The target is a bacterial glycosyltransferase subfamily 4-like N-terminal domain-containing protein.

Target sequence: MKIAHLVLSNVYAGIEQHVNELILEQQKECEVILICNAEIEDKFDSSNIVIIKNFSRKSPLGLLKLFLLIKKMNLDLIHTHGSKTSSIINSIRKLINIKHVATAHGIKKKTTPFLKADNCTWY

Starting nanobody, numbered sequentially along the chain: QVQLQESGGGLVQAGGSLRLSCAVSGISSYILDLYWYRQAPGKQRELVAIIYRRGRTDYADSAKGRFTISRDNTKNTVYLQMDNLKPEDTAVYYCNAVRGGVNYWGQGTQVTVSS

Every structure and effect described here is computed rather than measured.

## Mutant 1: G101N and N103Q

Both mutations lie in the binder's CDR3, where the Gly101 backbone hydrogen-bonds to target Asn48, and Asn103 to target Glu31. The pair is predicted to make the binder more potent than the starting design, and this mutant becomes the parent. Both bonds survive, while Asn101 adds a hydrogen bond to target Lys2 and rests against target Ile33. These additions may explain the gain, although neither mutation is tested alone.

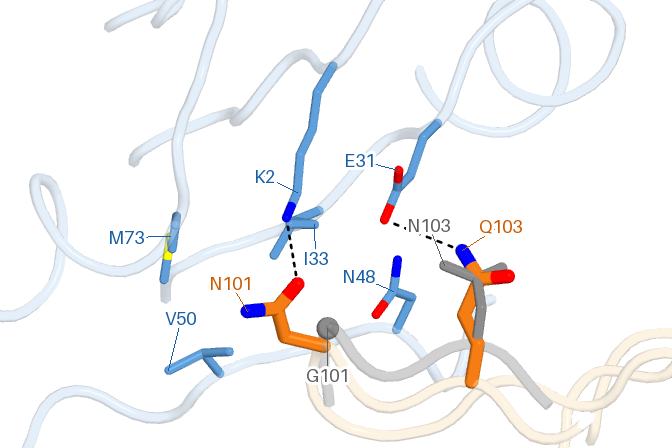
G101N and N103Q near target Lys2, Glu31, Ile33 and Asn48, with old side chains gray, new ones orange and target residues blue. Each close-up shows one of several predicted models, with close polar atoms joined by dashes; a bond that most other predictions lack is treated as absent in the text.

## Mutant 2: G100E

Gly100, in CDR3, shares a backbone hydrogen bond with target Ser47. Introducing G100E decreases predicted affinity, so the parent stays. Glu100 only grazes target residues 47 to 50, and binder Tyr52 and Gln103 lose their bonds to target Gln27 and Glu31. New bonds form elsewhere, suggesting that the larger residue shifts the fit.

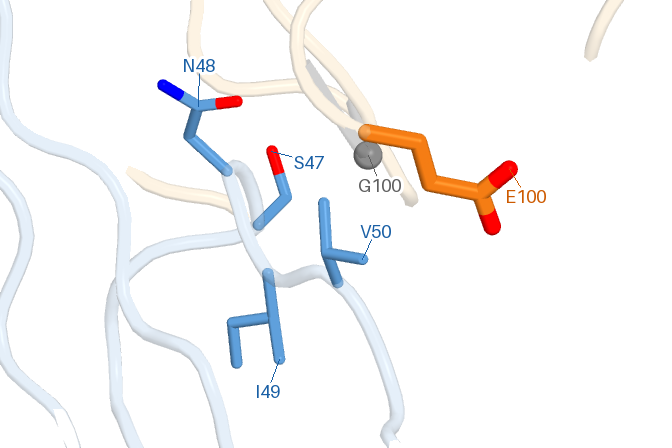
G100E beside target Ser47, Asn48, Ile49 and Val50.

## Mutant 3: D33S and R56S

Asp33, in CDR1, hydrogen-bonds to Ser46 and Ser47 in a target loop. Arg56, in CDR2, forms salt bridges with target Glu21 and Asp45 and lies against Leu24. Modelling suggests that the two serines greatly hinder recognition, and they are dropped. No reliable bound structure emerges. Serine may be too short to replace either charged residue, but the effects cannot be separated.

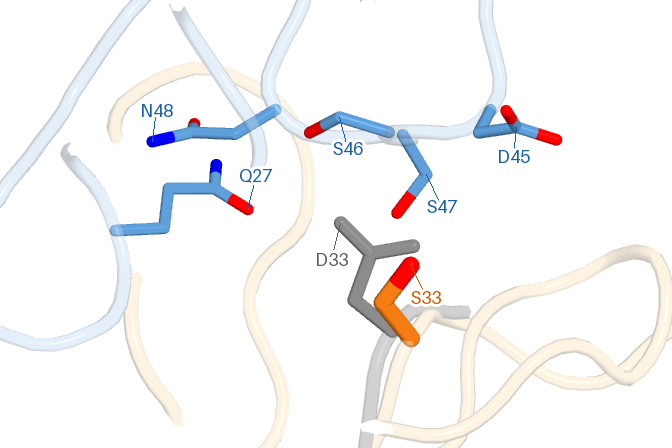
D33S, laid onto the parent's pose, near target Ser46 and Ser47.

## Mutant 4: D33G and G100I

This mutant removes the Asp33 side chain that bonds to the target's two loop serines, and enlarges Gly100, a backbone partner of target Ser47. The predicted hold is far looser, and the parent is retained. The binder cannot be placed with confidence, perhaps because two contacts with the same loop are disturbed together.

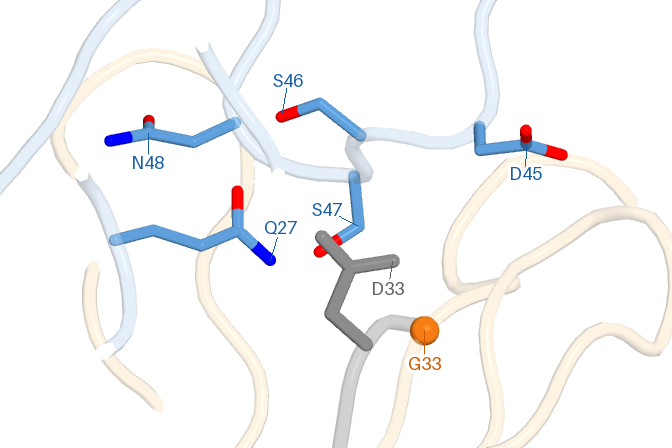
D33G beside target Ser46, Ser47 and Asn48.

## Mutant 5: D58K and G100E

Asp58, in CDR2, forms a salt bridge with Lys28 on a target helix, while Gly100 bonds to the backbone of target Ser47. The mutations are expected to render the binder far more potent, and both are carried forward. Lys58 lies along target Leu24 and Lys28 and pairs with Glu25. Glu100 keeps the backbone bond, and binder Ile50 now meets the helix. Because G100E alone harms the same parent, the gain points to D58K, which plausibly suits the helix by removing a negative charge near its glutamates.

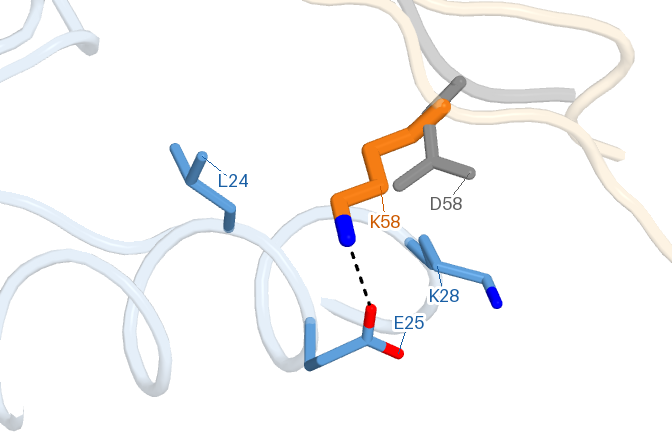
D58K beside target Leu24, Glu25 and Lys28.

## Mutant 6: D33T and E100Y

Binder Asp33 and Glu100 both bond to target Ser47, and Asp33 also to Ser46. Introducing threonine and tyrosine sharply decreases computed affinity, and neither is kept. With no dependable pose, the cause is uncertain, although this is another replacement of Asp33 that accompanies a large loss.

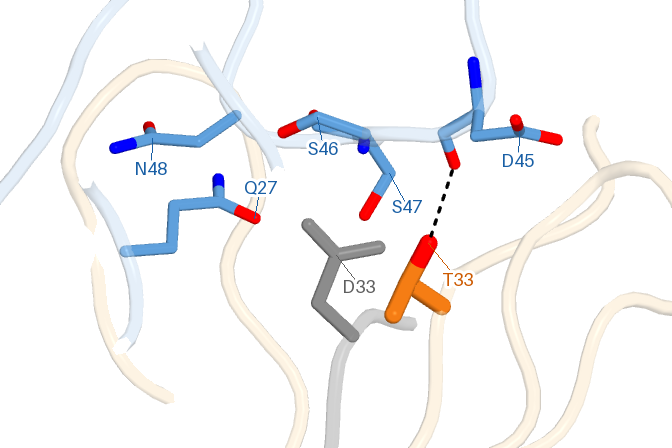
D33T near target Ser46 and Ser47.

## Mutant 7: K58R

The parent's Lys58 touches target Leu24 and Lys28 and pairs with Glu25. The model suggests that K58R has little effect on recognition, so lysine stays. Arg58 preserves the packing and pairs with target Glu21 instead. Either long, positive side chain apparently finds an acidic partner on this helix.

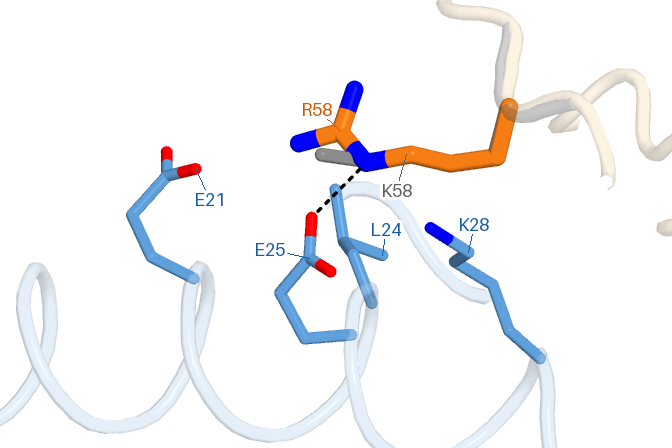
K58R among target Glu21, Leu24, Glu25 and Lys28.

## Mutant 8: Y52F and E100D

Tyr52, in CDR2, nestles among target Leu24, Gln27, Asp45 and Ser46 and hydrogen-bonds to Gln27. Binder Glu100 meets target Ser47 through its backbone. With both mutations, the modelled grip is much looser, and the pair is discarded. Phe52 keeps the packing and Asp100 the backbone bond, but the bond to Gln27 disappears, as does that from binder Gln103 to target Glu31. The missing tyrosine hydroxyl is a likely contributor, though E100D may share responsibility.

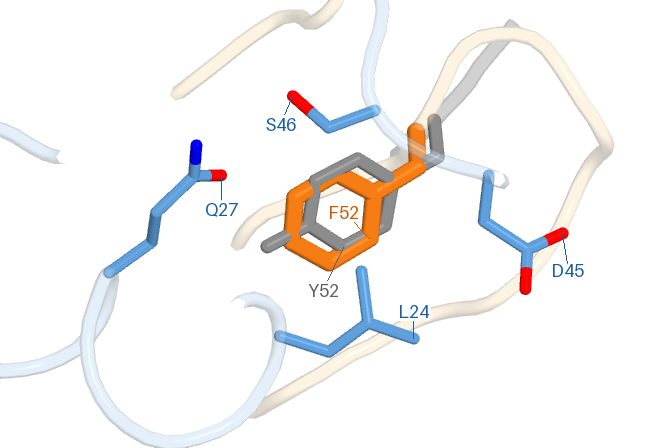
Y52F among target Leu24, Gln27, Asp45 and Ser46.

## Mutant 9: R54V

Arg54, in CDR2, bonds to the backbone of target Asp42 and Lys43 and forms a salt bridge with Asp45. R54V is predicted to leave the binder less potent, and is not adopted. Val54 merely rests against Asp45. A short, nonpolar side chain offers neither charge nor hydrogen bonds, which probably matters at this acidic patch.

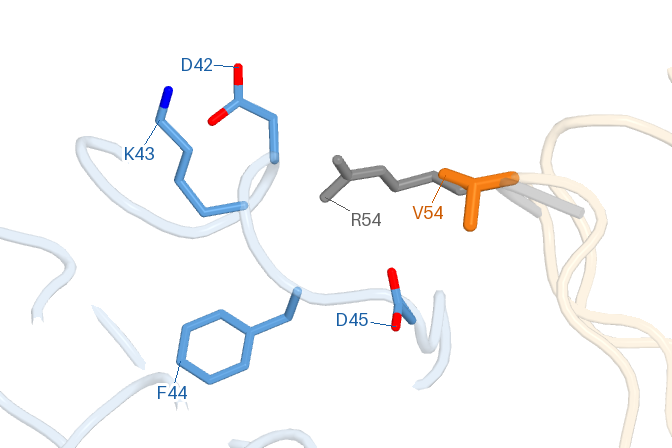
R54V beside target Asp42, Lys43 and Asp45.

## Mutant 10: R53Q and V98Y

Arg53, in CDR2, pairs with target Glu41 and bonds to the target backbone at Glu41, Phe44 and Ser46. Val98, in CDR3, touches target Asn48 and bonds through its backbone to Ser47. Introducing both mutations greatly lowers predicted affinity, so the parent stands. No trustworthy pose is available to distinguish the loss of arginine's charge and reach from the added bulk of tyrosine.

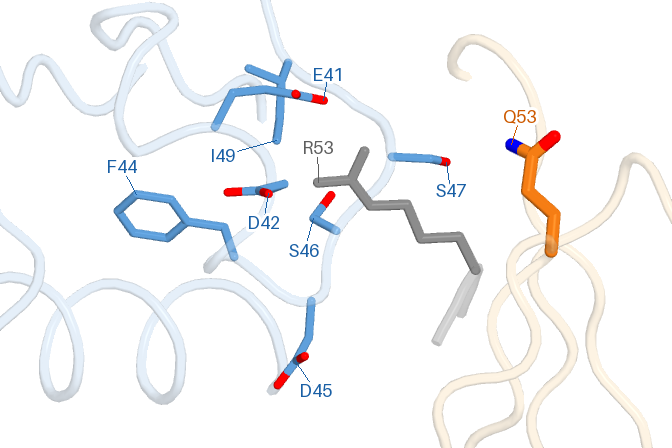
R53Q near target Glu41, Phe44 and Ser46.

## Mutant 11: R56K and K58L

Binder Arg56 forms salt bridges with target Glu21 and Asp45, and Lys58 with target Glu25. Modelling suggests that the mutations leave recognition about the same, and the parent is kept. All these bridges vanish, yet Lys56 still lies against target Leu24 and Asp45, and Leu58 against target Leu24 and Lys28. Packing may therefore matter more here than particular charge pairs.

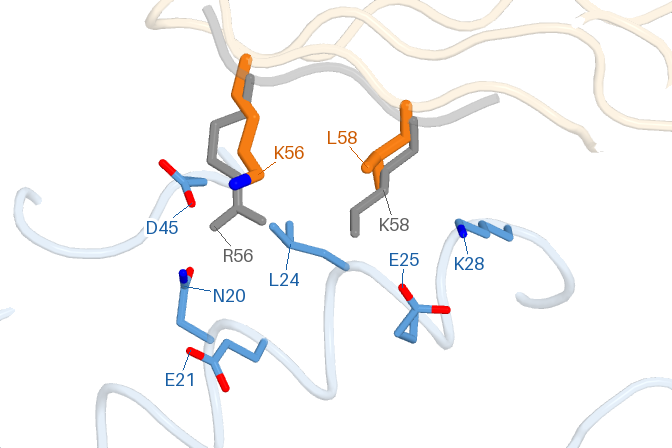
R56K and K58L near target Glu21, Leu24, Glu25, Lys28 and Asp45.

## Mutant 12: R56P

Proline replaces binder Arg56, which spans target Glu21, Leu24 and Asp45. The computed hold is looser, so arginine remains. Pro56 touches only Asp45, and binder Arg54 loses its bond to target Lys43. Proline probably lacks the reach to cover Leu24, and its rigidity may also alter CDR2.

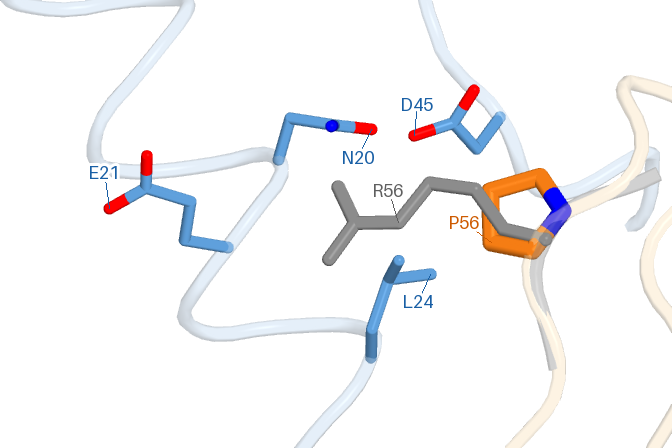
R56P near target Glu21, Leu24 and Asp45.

## Mutant 13: I31Q and R54N

Ile31, in CDR1, bonds through its backbone to target Ser47, while Arg54 engages target Asp42, Lys43 and Asp45. The pair is expected to make the binder far less potent, and is set aside. The bound arrangement is uncertain. Shortening residue 54 may hurt, as with valine, but the share due to I31Q is unknown.

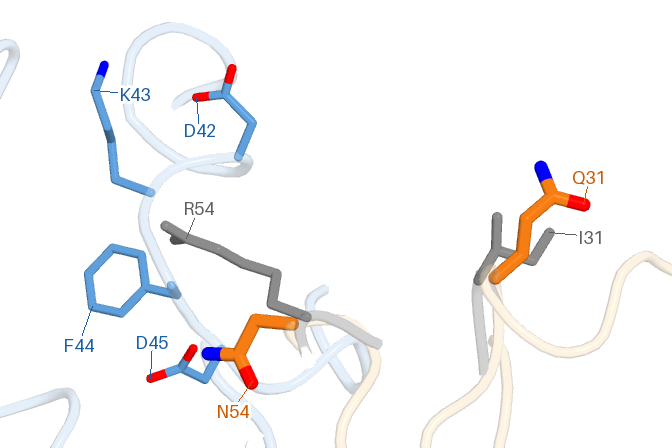
R54N and I31Q, laid onto the parent's pose, with target Asp42, Lys43 and Asp45.

## Mutant 14: R56Y

An aromatic ring replaces binder Arg56, which rests on target Leu24 and pairs with Glu21 and Asp45. Introducing R56Y greatly decreases modelled affinity, and the parent is unchanged. Tyr56 makes only glancing contact with Asp45. Unlike flexible arginine or lysine, the stiff, uncharged ring seems unable to settle against Leu24.

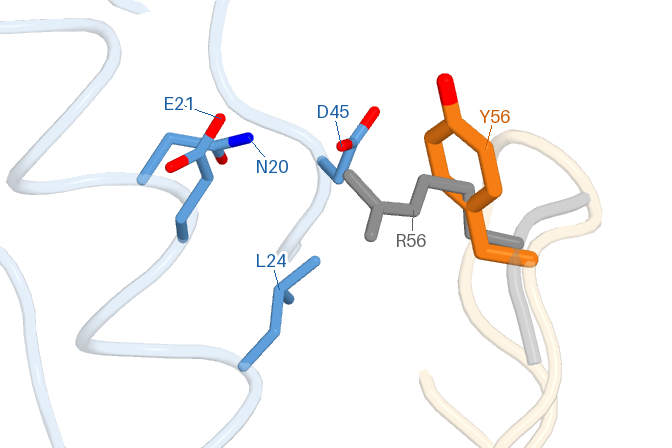
R56Y near target Glu21, Leu24 and Asp45.

## Mutant 15: V98K

Binder Val98 lies against target Asn48, and its backbone bonds to Ser47. The model suggests that V98K enhances recognition, and this mutant becomes the parent. Lys98 makes the same contacts, while the backbone of binder Glu100 gains a bond to Asn48. CDR3 may sit more favorably, but lysine forms no salt bridge and the contacts do not fully explain the gain.

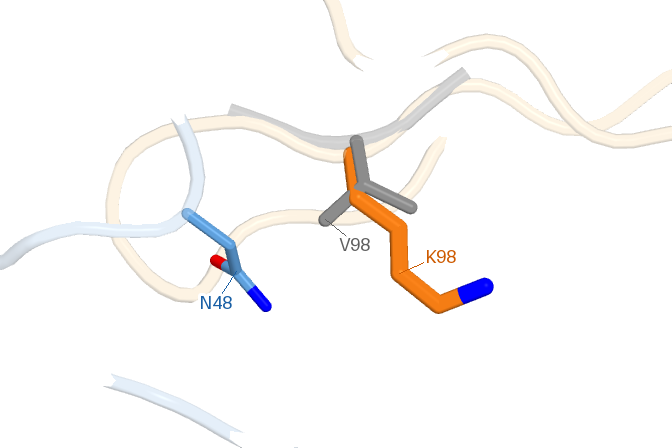
V98K beside target Asn48.

## Mutant 16: Y52F and E100I

Binder Tyr52 hydrogen-bonds to target Gln27, and the Glu100 backbone now bonds to target Ser47 and Asn48. With the two replacements, the predicted hold is looser, and neither is retained. Phe52 again packs without bonding to Gln27. Ile100 trades its backbone bonds for contact with target Ile33 and Val50, and binder Lys98 and Asn101 lose backbone bonds too. The new hydrophobic contact apparently cannot repay these losses.

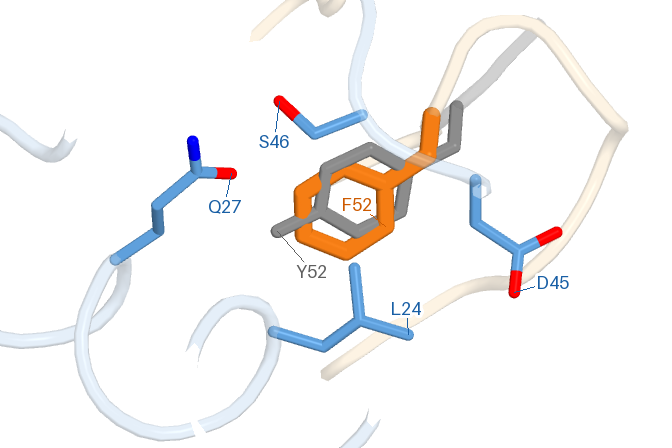
Y52F near target Leu24, Gln27, Asp45 and Ser46.

## Mutant 17: Y52H

Binder Tyr52 links Leu24 and Gln27 on the target helix with Asp45 and Ser46 in the target loop. Y52H is predicted to render the binder far less potent, so tyrosine stays. No convincing pose results. The smaller, more polar ring may be unable to fill the space between helix and loop.

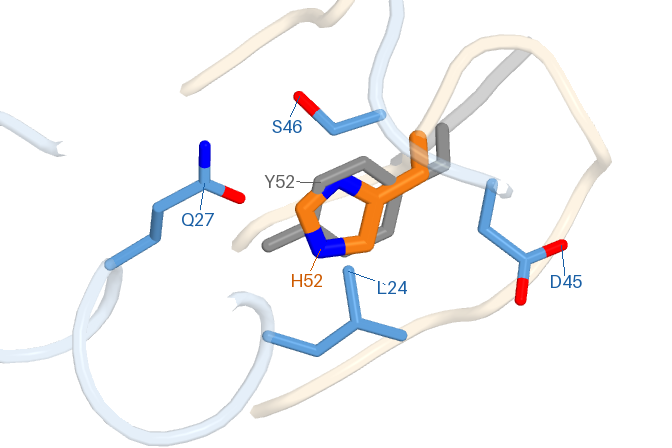
Y52H, laid onto the parent's pose, among target Leu24, Gln27, Asp45 and Ser46.

## Mutant 18: D33A

In this parent, Asp33 hydrogen-bonds to target Ser46, Ser47 and the backbone of Asn48. Introducing D33A sharply reduces predicted affinity, and it is rejected. Ala33 keeps only its backbone bond to Ser47, while binder Ile31 and Glu100 lose theirs. This single mutation isolates the importance of Asp33, whose carboxylate probably also aligns the target loop with its other partners.

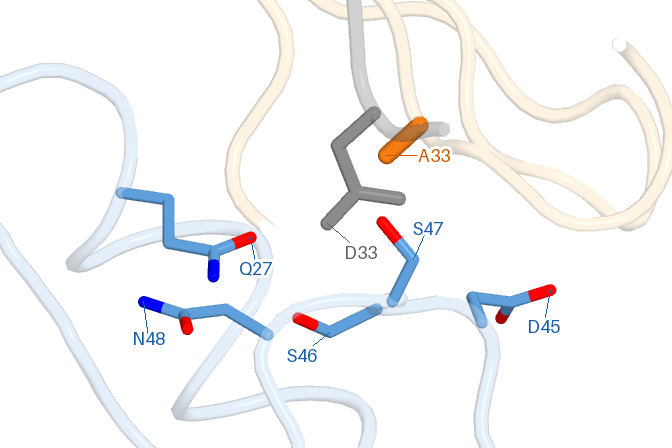
D33A beside target Ser46, Ser47 and Asn48.

## Mutant 19: R53K and N101V

Binder Arg53 pairs with target Glu41 and bonds to the target backbone at Glu41, Phe44 and Ser46. Asn101 bonds to target Lys2 and Asn48 and touches Ile33. Modelling suggests that the mutations strongly hinder recognition, and the parent is kept. Lys53 retains the salt bridge but, of those backbone bonds, only the one to Ser46. Val101 keeps only the contact with Ile33. Lost hydrogen bonds at either site could be responsible.

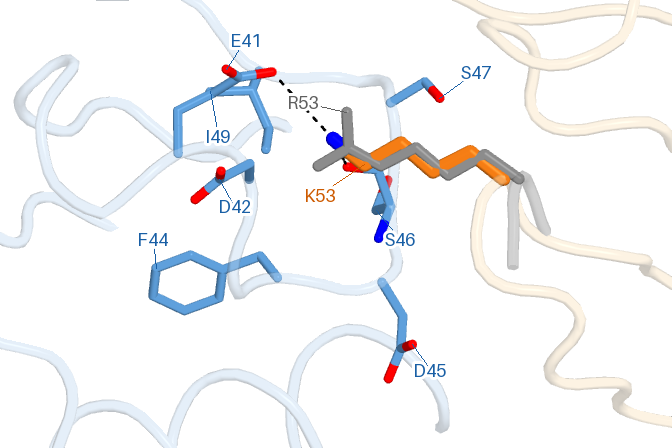
R53K near target Glu41, Phe44 and Ser46.

## What the target wants from a binder

The best design is mutant 15, which carries D58K, V98K, G100E, G101N and N103Q. It has a confidently modelled interface and is predicted to bind far better than the starting nanobody.

Final sequence: QVQLQESGGGLVQAGGSLRLSCAVSGISSYILDLYWYRQAPGKQRELVAIIYRRGRTKYADSAKGRFTISRDNTKNTVYLQMDNLKPEDTAVYYCNAKRENVQYWGQGTQVTVSS

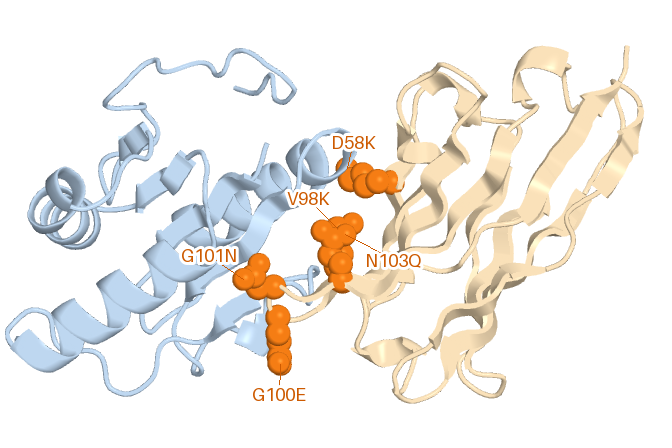
The final complex, with the target pale blue, the binder pale orange and side chains that differ from the start as orange spheres.

The predictions favor a binder that surrounds the target loop from Phe44 to Asn48 with hydrogen bonds. On the binder, this calls for aspartate at 33 and tyrosine at 52, which also reaches the neighboring helix. Arginines at 53 and 54 suit the target's exposed backbone and acidic residues, although position 53 is only varied alongside other mutations.

Along the target helix, the predictions favor side chains at binder positions 56 and 58 that can pack against target Leu24. Arginine at 56 with lysine or arginine at 58 serves, as does lysine with leucine. In CDR3, they favor Lys98 and the Asn101 and Gln103 pair, with the backbone bonded to target Ser47 and Asn48. Glu100 is acceptable alongside D58K but unfavorable alone.

The changes to avoid are replacing Asp33 or Tyr52, shortening Arg53 or Arg54, placing proline or tyrosine at 56, and restoring aspartate at 58. Exchanging CDR3 hydrogen bonds for hydrophobic contact also appears unfavorable, though that evidence comes only from paired mutations.